Mutating a nanobody against kinesin light chain

The target was kinesin light chain from Triparma, possibly a single domain of it.

Target sequence: MSTASDYISEALIEKLRDLLKRMERALGEENVVTLWTLNSLGVQLNENKEFEEAKEVWERCLAGRMKVLGEDHKDTLGSLNILGAVYEGLKNYEKALEYYERALEGCERLLGKNHPETLGTVVNIAIIYKVQKDYEKAEELYQRALEGYEAQLGKYKKATKDCA

Starting nanobody, numbered sequentially along the chain: QVQLQESGGGLVQAGGSLRLSCAASGSTFGNYFEGWYRQAPGKEREFVAAIIRGGRTIYADSVKGRFTISRDNAKNTVYLQMNSLKPEDTAVYYCAVLQGYSAGNLYWGQGTQVTVSS

The two are predicted to dock like this:
């Protein structure tokens, strides 16, 4: 039985489908605004537990972003991370790692090894190794992430004060 | 967009305990960590504790052994259990969330006052 929240989510999904069709017609399937709308549809489908369609939509989004923005663009890296999480949820750890590792390489180049986005991706990879019972590799990656977050969290505190 | 609502602050005697709550609304997909900072009058905001994806925790040295961060996934709520409170723990406590992959935004709550009397 659907709840009121589910009904509202379904209505929003239908609005996004309609918007997507209009954007595709007006701007083309590969326009960045169309791709942003496609990503938004994926988010709402996932919130409504429509996981297979969310996956399909996000795969389309990644393909488009790869073509138009390239692999090192922040939006493309976000899409790679999203698909890593999708395949992790499907217990396809080989594909999850493939997507997460591509995201990690890009984040390291674009943002640096200690950037919070980079460290978040490191943790995602650590979780996959933990599930696969490679505890030594998982712990190594967790330690990298913990050390990076400890350095970054202190830096954020200092930067906030220094700017005032 | 995530919105954060803190609660649980108040006045407590030194040595006492409080439990802070931070309820998140909106999407939590892609959260990298959730945590707590604090700011006393005239002082800089400082890190207190964080919980990262997978459950690992990070604590400032000043609170290790006294404070515990935890998460209730069903309620989408993060807790800070504060034991053995000291007057120097007096501050406004802020919930913080780091979401990834779109903008790397750090989101803040409005804060909850904790006052520890001697």
């Amino acid at each position: 039985m659907s709840t009121a929240s589910d009904y509202i989510s379904e209505a929003l999904i239908e609005k996004l489908r309609d918007l997507l069709k209009r954007m595709e017609r007006a701007l083309g399937e590969e326009n960045v605004v169309t791709l942003w709308t496609l990503n938004s549809l994926g988010v709402q489908l996932n919130e409504n537990k429509e996981f297979e369609e969310a996956k399909e939509v996000w795969e389309r989004c990644l393909a488009g972003r790869m073509k138009v923005l390239g692999e090192d663009h922040k939006d493309t890296l976000g899409s790679l991370n999203i698909l890593g999480a999708v395949y992790e949820g499907l217990k396809n750890y080989e594909k999850a790692l493939e997507y997460y590792e591509r995201a990690l390489e890009g984040c390291e180049r674009l943002l640096g090894k200690n950037h919070p986005e980079t460290l978040g991706t490191v943790v995602n990879i650590a979780i996959i190794y933990k599930v696969q019972k490679d505890y030594e590799k998982a712990e190594e990656l967790y330690q990298r992430a913990l050390e990076g977050y400890e350095a970054q969290l202190g830096k954020y505190k200092k930067a906030t004060k220094d700017c005032a | 967009q995530v919105q954060l609502q803190e609660s649980g602050g108040g006045l407590v005697q030194a040595g006492g305990s409080l439990r802070l709550s931070c309820a998140a609304s909106g999407s939590t997909f892609g959260n990298y960590f959730e945590g707590w900072y604090r700011q006393a009058p005239g002082k800089e905001r400082e890190f207190v504790a964080a919980i990262i994806r997978g459950g690992r925790t990070i604590y400032a040295d000043s609170v290790k052994g006294r404070f515990t961060i935890s998460r209730d996934n069903a309620k989408n709520t993060v807790y800070l259990q504060m034991n053995s409170l000291k007057p120097e723990d007096t501050a406004v406590y802020y919930c913080a969330v780091l979401q990834g992959y779109s903008a790397g935004n750090l989101y803040w709550g409005q804060g909850t006052q904790v006052t520890v009397s001697s």

All structures and effects on binding were computed predictions, and none was measured.

1. R53L+L98F changed the binder's CDR2 and CDR3. R53 had formed a salt bridge with target E88, hydrogen-bonded to N124 and rested against I127, while L98 had contacted target P116. The predicted binding verdict was strongly unfavorable. No reliable complex emerged, plausibly because leucine could not replace arginine's polar interactions, although the larger side chain at 98 may have contributed.

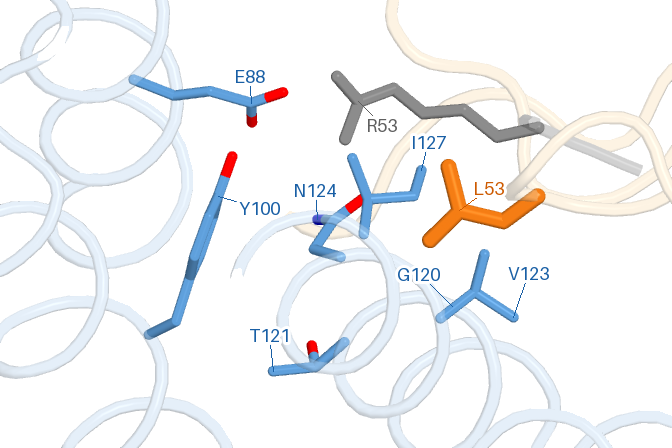
R53L is overlaid on the earlier pose near target E88, N124 and I127, with the old side chain gray, the new one orange and target residues blue. These views use one predicted model apiece and draw its polar contacts as dashes; the discussion ignores those that don't recur across predictions.

2. S27H+F33L altered CDR1, where S27 had hydrogen-bonded to target E47 and F33 had lain against target Y149 and L153. The model suggested higher affinity than before, and this variant became the baseline. H27 only grazed target V43 and E47, L33 kept the phenylalanine's partners, and binder framework residue Y37 gained contact with target Y156. The smaller leucine may have let the framework settle closer, but neither mutation was tested alone.

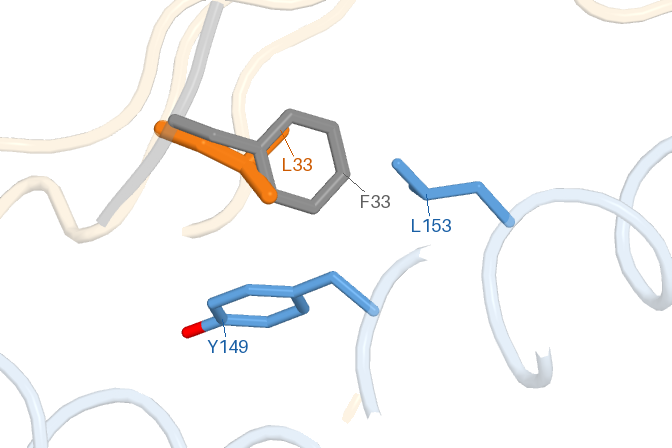
F33L is shown beside target Y149 and L153.

3. R53I+Y101H replaced the arginine that engaged target E88, N124 and I127, and a CDR3 tyrosine that lay against target G78 and I82. The variant showed greatly reduced predicted binding. The model could not place it with confidence. Isoleucine has no charge to pair with target E88, a likely cost that could not be separated from the effect of Y101H.

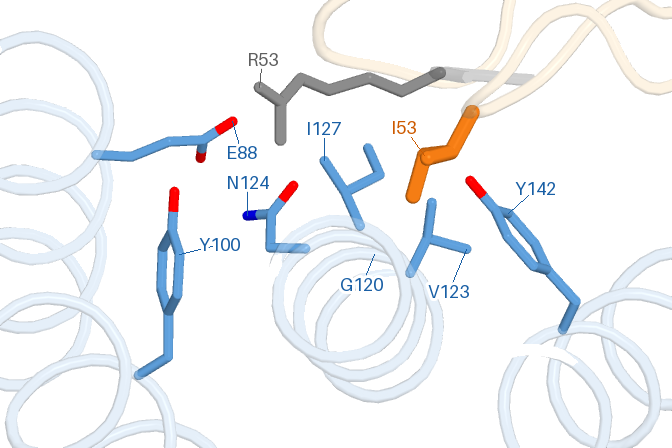
R53I is overlaid on the earlier pose near target E88, N124 and I127.

4. R53G+I58L removed the side chain paired with target E88 and reshaped a CDR2 residue that touched target L146, Y149 and E150. Carrying these mutations, the binder was predicted to interact far more weakly than the baseline. Its position was uncertain. Since I58L was conservative, the lost arginine and glycine's added flexibility were the likelier causes.

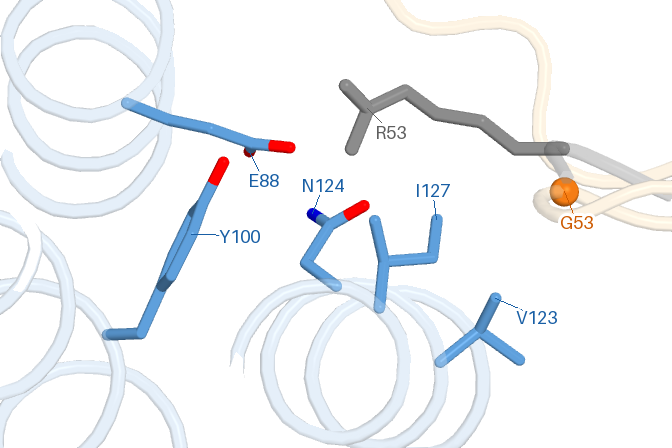
R53G is shown with target E88, N124 and I127.

5. L33V+Y101F shortened the leucine on target Y149 and L153 and took the hydroxyl from the tyrosine on target G78 and I82. The computed verdict was neutral, and the baseline was retained. V33 kept only target Y149, while F101 lay against target K74, L77, G78, L111 and E117. Binder N31 took over from Y32 at target E117 and G120, so gains may have offset losses.

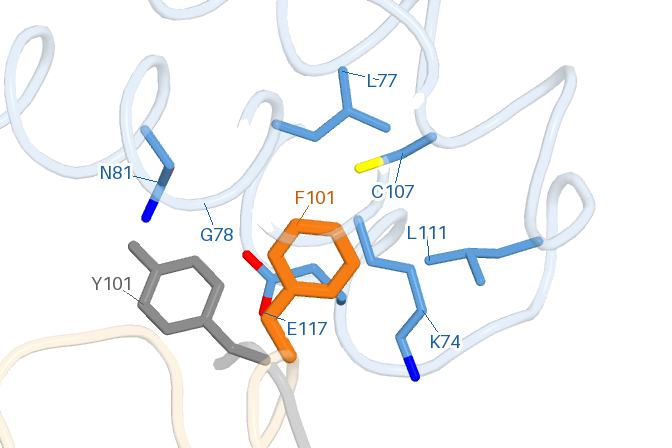
Y101F is shown among target K74, L77, G78, L111 and E117.

6. G54L+T57D changed CDR2 residues at the interface's edge: G54 had brushed target I127 and Y142, and T57 had brushed target L146. The model suggested much lower affinity than before. It gave no dependable binding geometry. Leucine may have crowded a turn suited to glycine, or aspartate may have disturbed the neighboring strand.

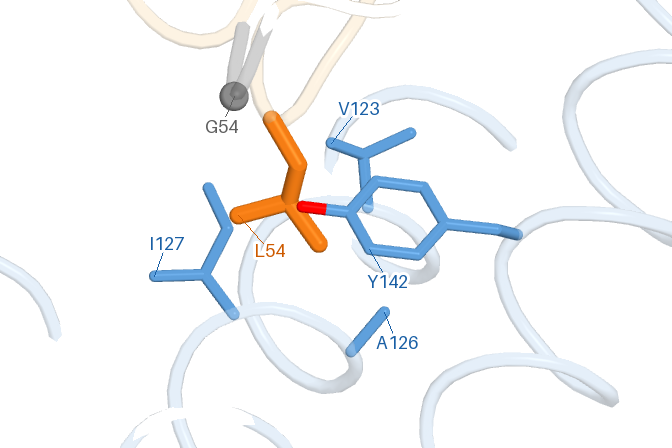
G54L is overlaid on the earlier pose near target I127 and Y142.

7. L33V+R56V shortened the leucine on target Y149 and L153 and replaced an arginine that formed a salt bridge with target E139 and lay along Y142 and L146. The variant showed sharply reduced binding in the model. V33 retained target Y149, but V56 scarcely reached L146. Binder Y32 also lost target E117, and binder I52 lost target Y142. Because L33V had been tolerated in variant 5, losing the charge and reach of R56 was the more probable cause.

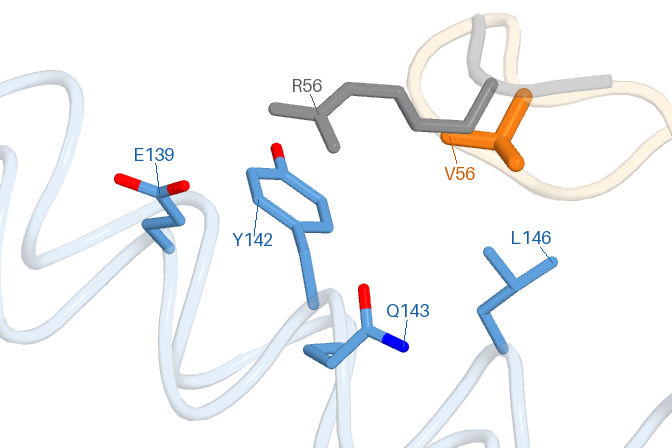
R56V is shown with target E139, Y142 and L146.

8. R53I+L106P replaced the partner of target E88 and N124, together with a CDR3 leucine that rested on target Y156. With this pair, the modelled interaction was far weaker than the baseline's. No trustworthy arrangement was found. Beyond the missing salt bridge, proline may have distorted the CDR3 backbone.

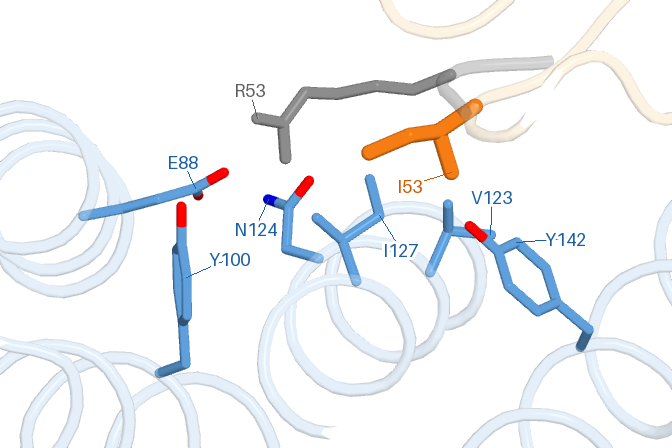
R53I is superimposed on the earlier pose beside target E88, N124, I127 and Y142.

9. R53I+Y101S again exchanged the arginine at target E88, this time also shrinking the tyrosine at target G78 and I82. The predicted verdict was heavily unfavorable. New contacts could not be assigned reliably. The resemblance to variants 3 and 8 pointed toward their shared R53I mutation.

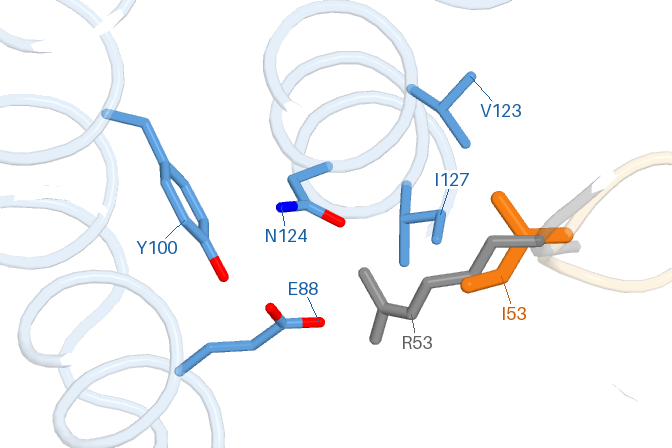
R53I is shown among target E88, Y100, V123, N124 and I127.

10. T57I+L98N changed the threonine that skimmed target L146 and the leucine that sat against target P116. The model put affinity far below that of the baseline. I57 made no consistent contact, N98 only grazed target P116, and binder Y37 lost a hydrogen bond to the backbone of target L153. A polar amide probably suited the nonpolar proline ring poorly, though T57I may also have mattered.

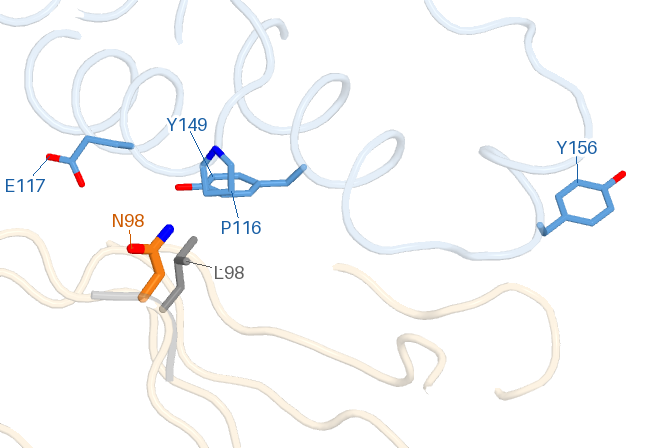
L98N is shown with target P116, E117, Y149 and Y156.

11. F29Y+Y32M altered aromatic residues in CDR1. F29 had contacted target W58 and A85, while Y32 had hydrogen-bonded to target N81 and E117 and lain over E117 and G120. The variant showed reduced predicted binding. Y29 kept only W58, M32 kept the packing without the hydrogen bonds, and binder I52 lost target L146. A hydroxyl in a nonpolar site at 29, or the missing ring at 32, could have been responsible.

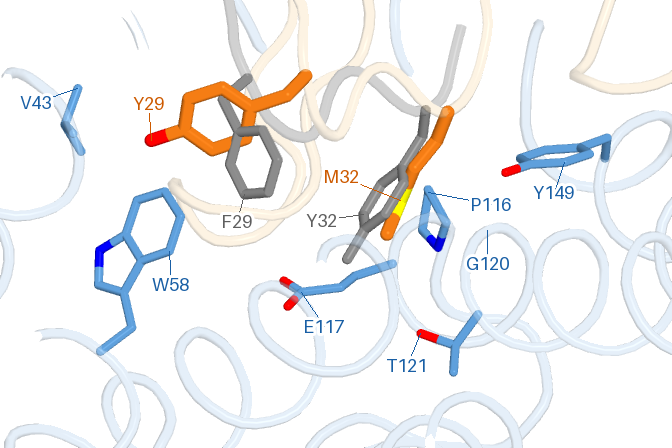
F29Y and Y32M are shown with target W58, E117 and G120.

12. G54T+S102R enlarged residues that made only glancing contact, G54 with target I127 and Y142, and S102 with target E117. Carrying both, the binder was expected to interact much more weakly than the baseline. Its placement was unresolved. As in variant 6, position 54 may have needed glycine; alternatively, R102 may have been repelled by nearby target K74.

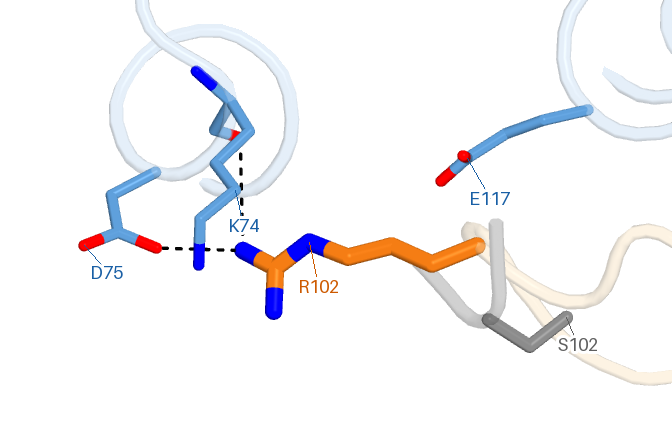
S102R is shown near target K74, D75 and E117.

13. G100S+A103G changed CDR3, where G100 had lightly touched target E117 and A103 had made no lasting contact. The computed verdict was favorable, and both mutations joined the baseline. S100 hydrogen-bonded to target N81, and G103 skimmed target H115 and E117. In the binder's framework, R45 gained a backbone hydrogen bond with target K157 and contact with A159, and W108 met target Y156, although binder I52 lost target Y142. The new hydroxyl and relocated glycine may together have seated the loop and framework better.

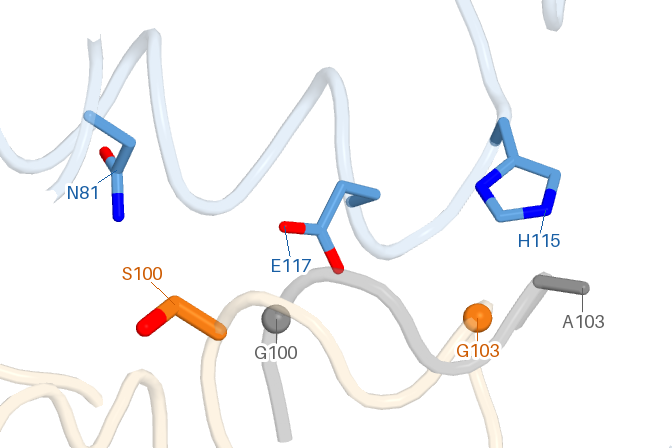
G100S and A103G are shown with target N81, H115 and E117.

14. R53V+S100T replaced the arginine at target E88, N124 and I127 and the serine bonded to target N81. The model suggested a steep fall in affinity. It offered no credible complex. Threonine retained a hydroxyl, whereas valine lacked arginine's charge and length, making R53V the stronger suspect.

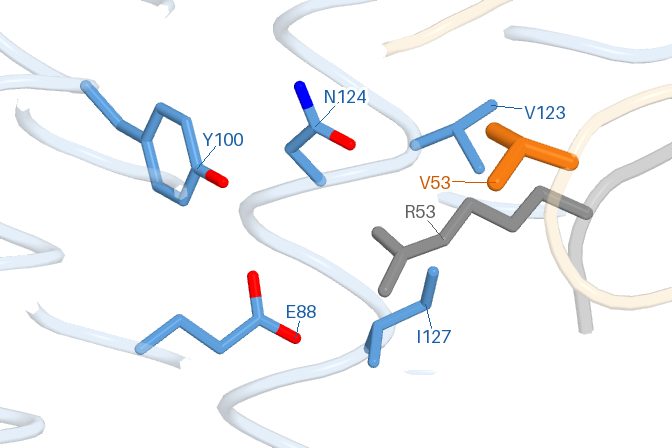
R53V is shown beside target E88, N124 and I127.

15. F29N+A50P changed the phenylalanine resting on target A85 and a CDR2 alanine that just reached target L153. The variant showed far poorer predicted binding. Its contacts could not be established. Asparagine may have been too polar for the surface around A85, and proline may have disrupted the strand leading into CDR2.

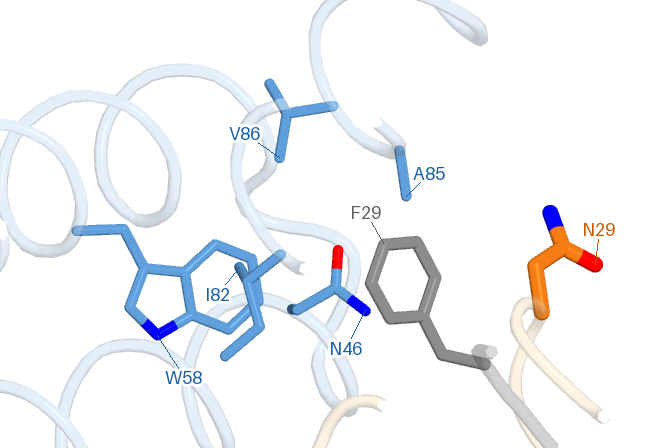
F29N is overlaid on the earlier pose near target W58, I82 and A85.

16. Y32F+Y101G altered tyrosines that both hydrogen-bonded to target E117, Y101 through its backbone. Y32 had also covered target E117 and G120, and Y101 had touched target G78. The modelled interaction roughly matched that of the baseline, which was kept. F32 preserved the packing, G101 preserved the backbone bond, and binder S102 and G103 added backbone bonds to E117. These may have compensated for the missing hydroxyl at 32 and ring at 101.

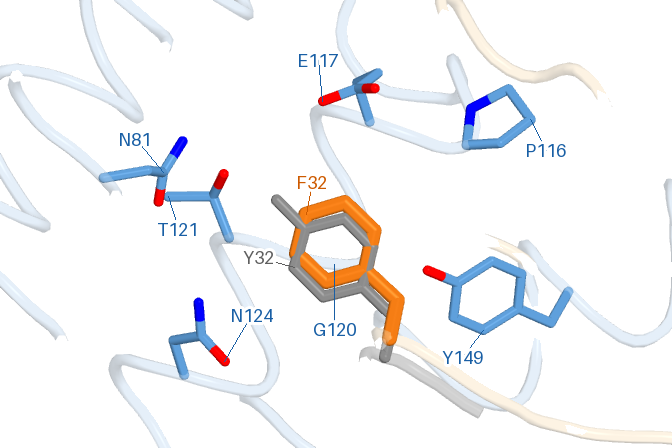
Y32F is shown with target N81, E117 and G120.

17. T57N+L106I changed the threonine at the fringe of target L146 and the leucine against target Y156. The predicted verdict was strongly unfavorable. Both new residues kept those contacts, and binder H27 gained target V43, but binder Y32 lost its hydrogen bond to target E117 and binder R45 lost its hold on target K157. The contacts at the mutated positions did not explain so large a drop.

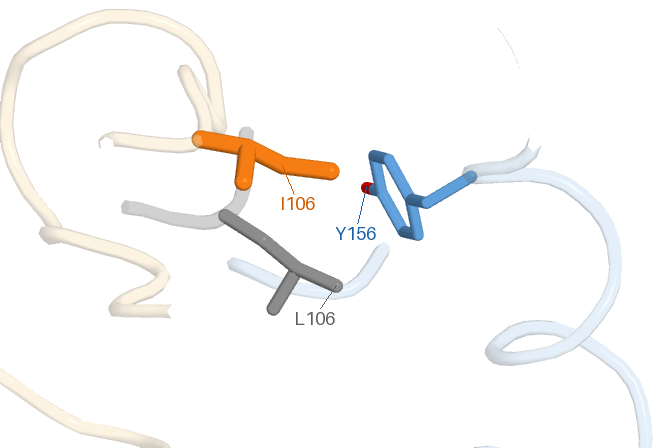
L106I is shown beside target Y156.

18. G26L+F29V replaced a CDR1 glycine with no persistent target contact and the phenylalanine on target A85. The model left affinity about where it was, and the baseline stood. L26 stayed off the target, while V29 contacted target W58, I82 and A85, suggesting that a smaller hydrophobic residue sufficed. Binder E44 traded packing for a salt bridge with target K157, and binder G103 gained a backbone bond to target E117, perhaps balancing binder R45's lost bond to K157 and contact with A159.

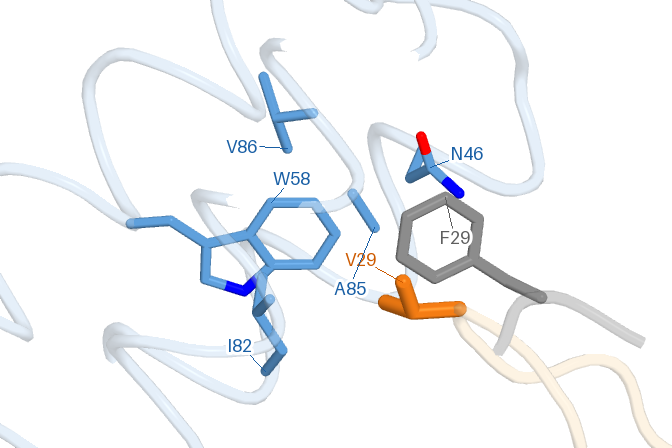
F29V is shown with target W58, I82 and A85.

The best design was variant 13, which carried S27H+F33L+G100S+A103G and was predicted to bind far better than the starting nanobody, with a confidently modelled interface.

Final sequence: QVQLQESGGGLVQAGGSLRLSCAASGHTFGNYLEGWYRQAPGKEREFVAAIIRGGRTIYADSVKGRFTISRDNAKNTVYLQMNSLKPEDTAVYYCAVLQSYSGGNLYWGQGTQVTVSS

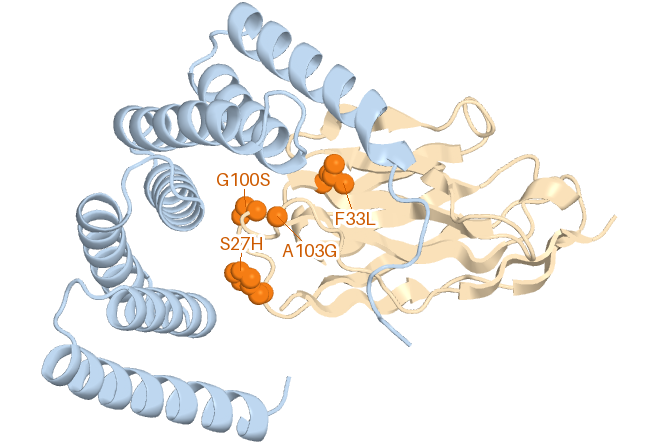
The final complex is shown with the target pale blue, the binder pale orange and the side chains that differ from the start as orange spheres.

The predictions favored arginines at binder positions 53 and 56, long enough to pair with target E88 and E139 while lying along nonpolar neighbors. Every variant lacking either fared far worse, although each carried another mutation. They also favored hydrophobic binder residues L33, F47, I52 and I58 over the target helix bearing L146, Y149 and L153, with binder L98 on target P116. Binder Y37, L106 and W108 gathered around target Y156, and binder R45 held the adjoining loop.

In CDR1, the predictions favored a nonpolar residue at 29 and an aromatic one at 32, with H27 and L33 helping as a pair. In CDR3, they favored S100, bonded to target N81, together with G103, while the side chain at 101 appeared dispensable when the loop's backbone engaged target E117. On the evidence of paired mutations only, they argued against replacing binder G54, T57, L98 or L106, adding polarity at 29, or introducing proline at 50.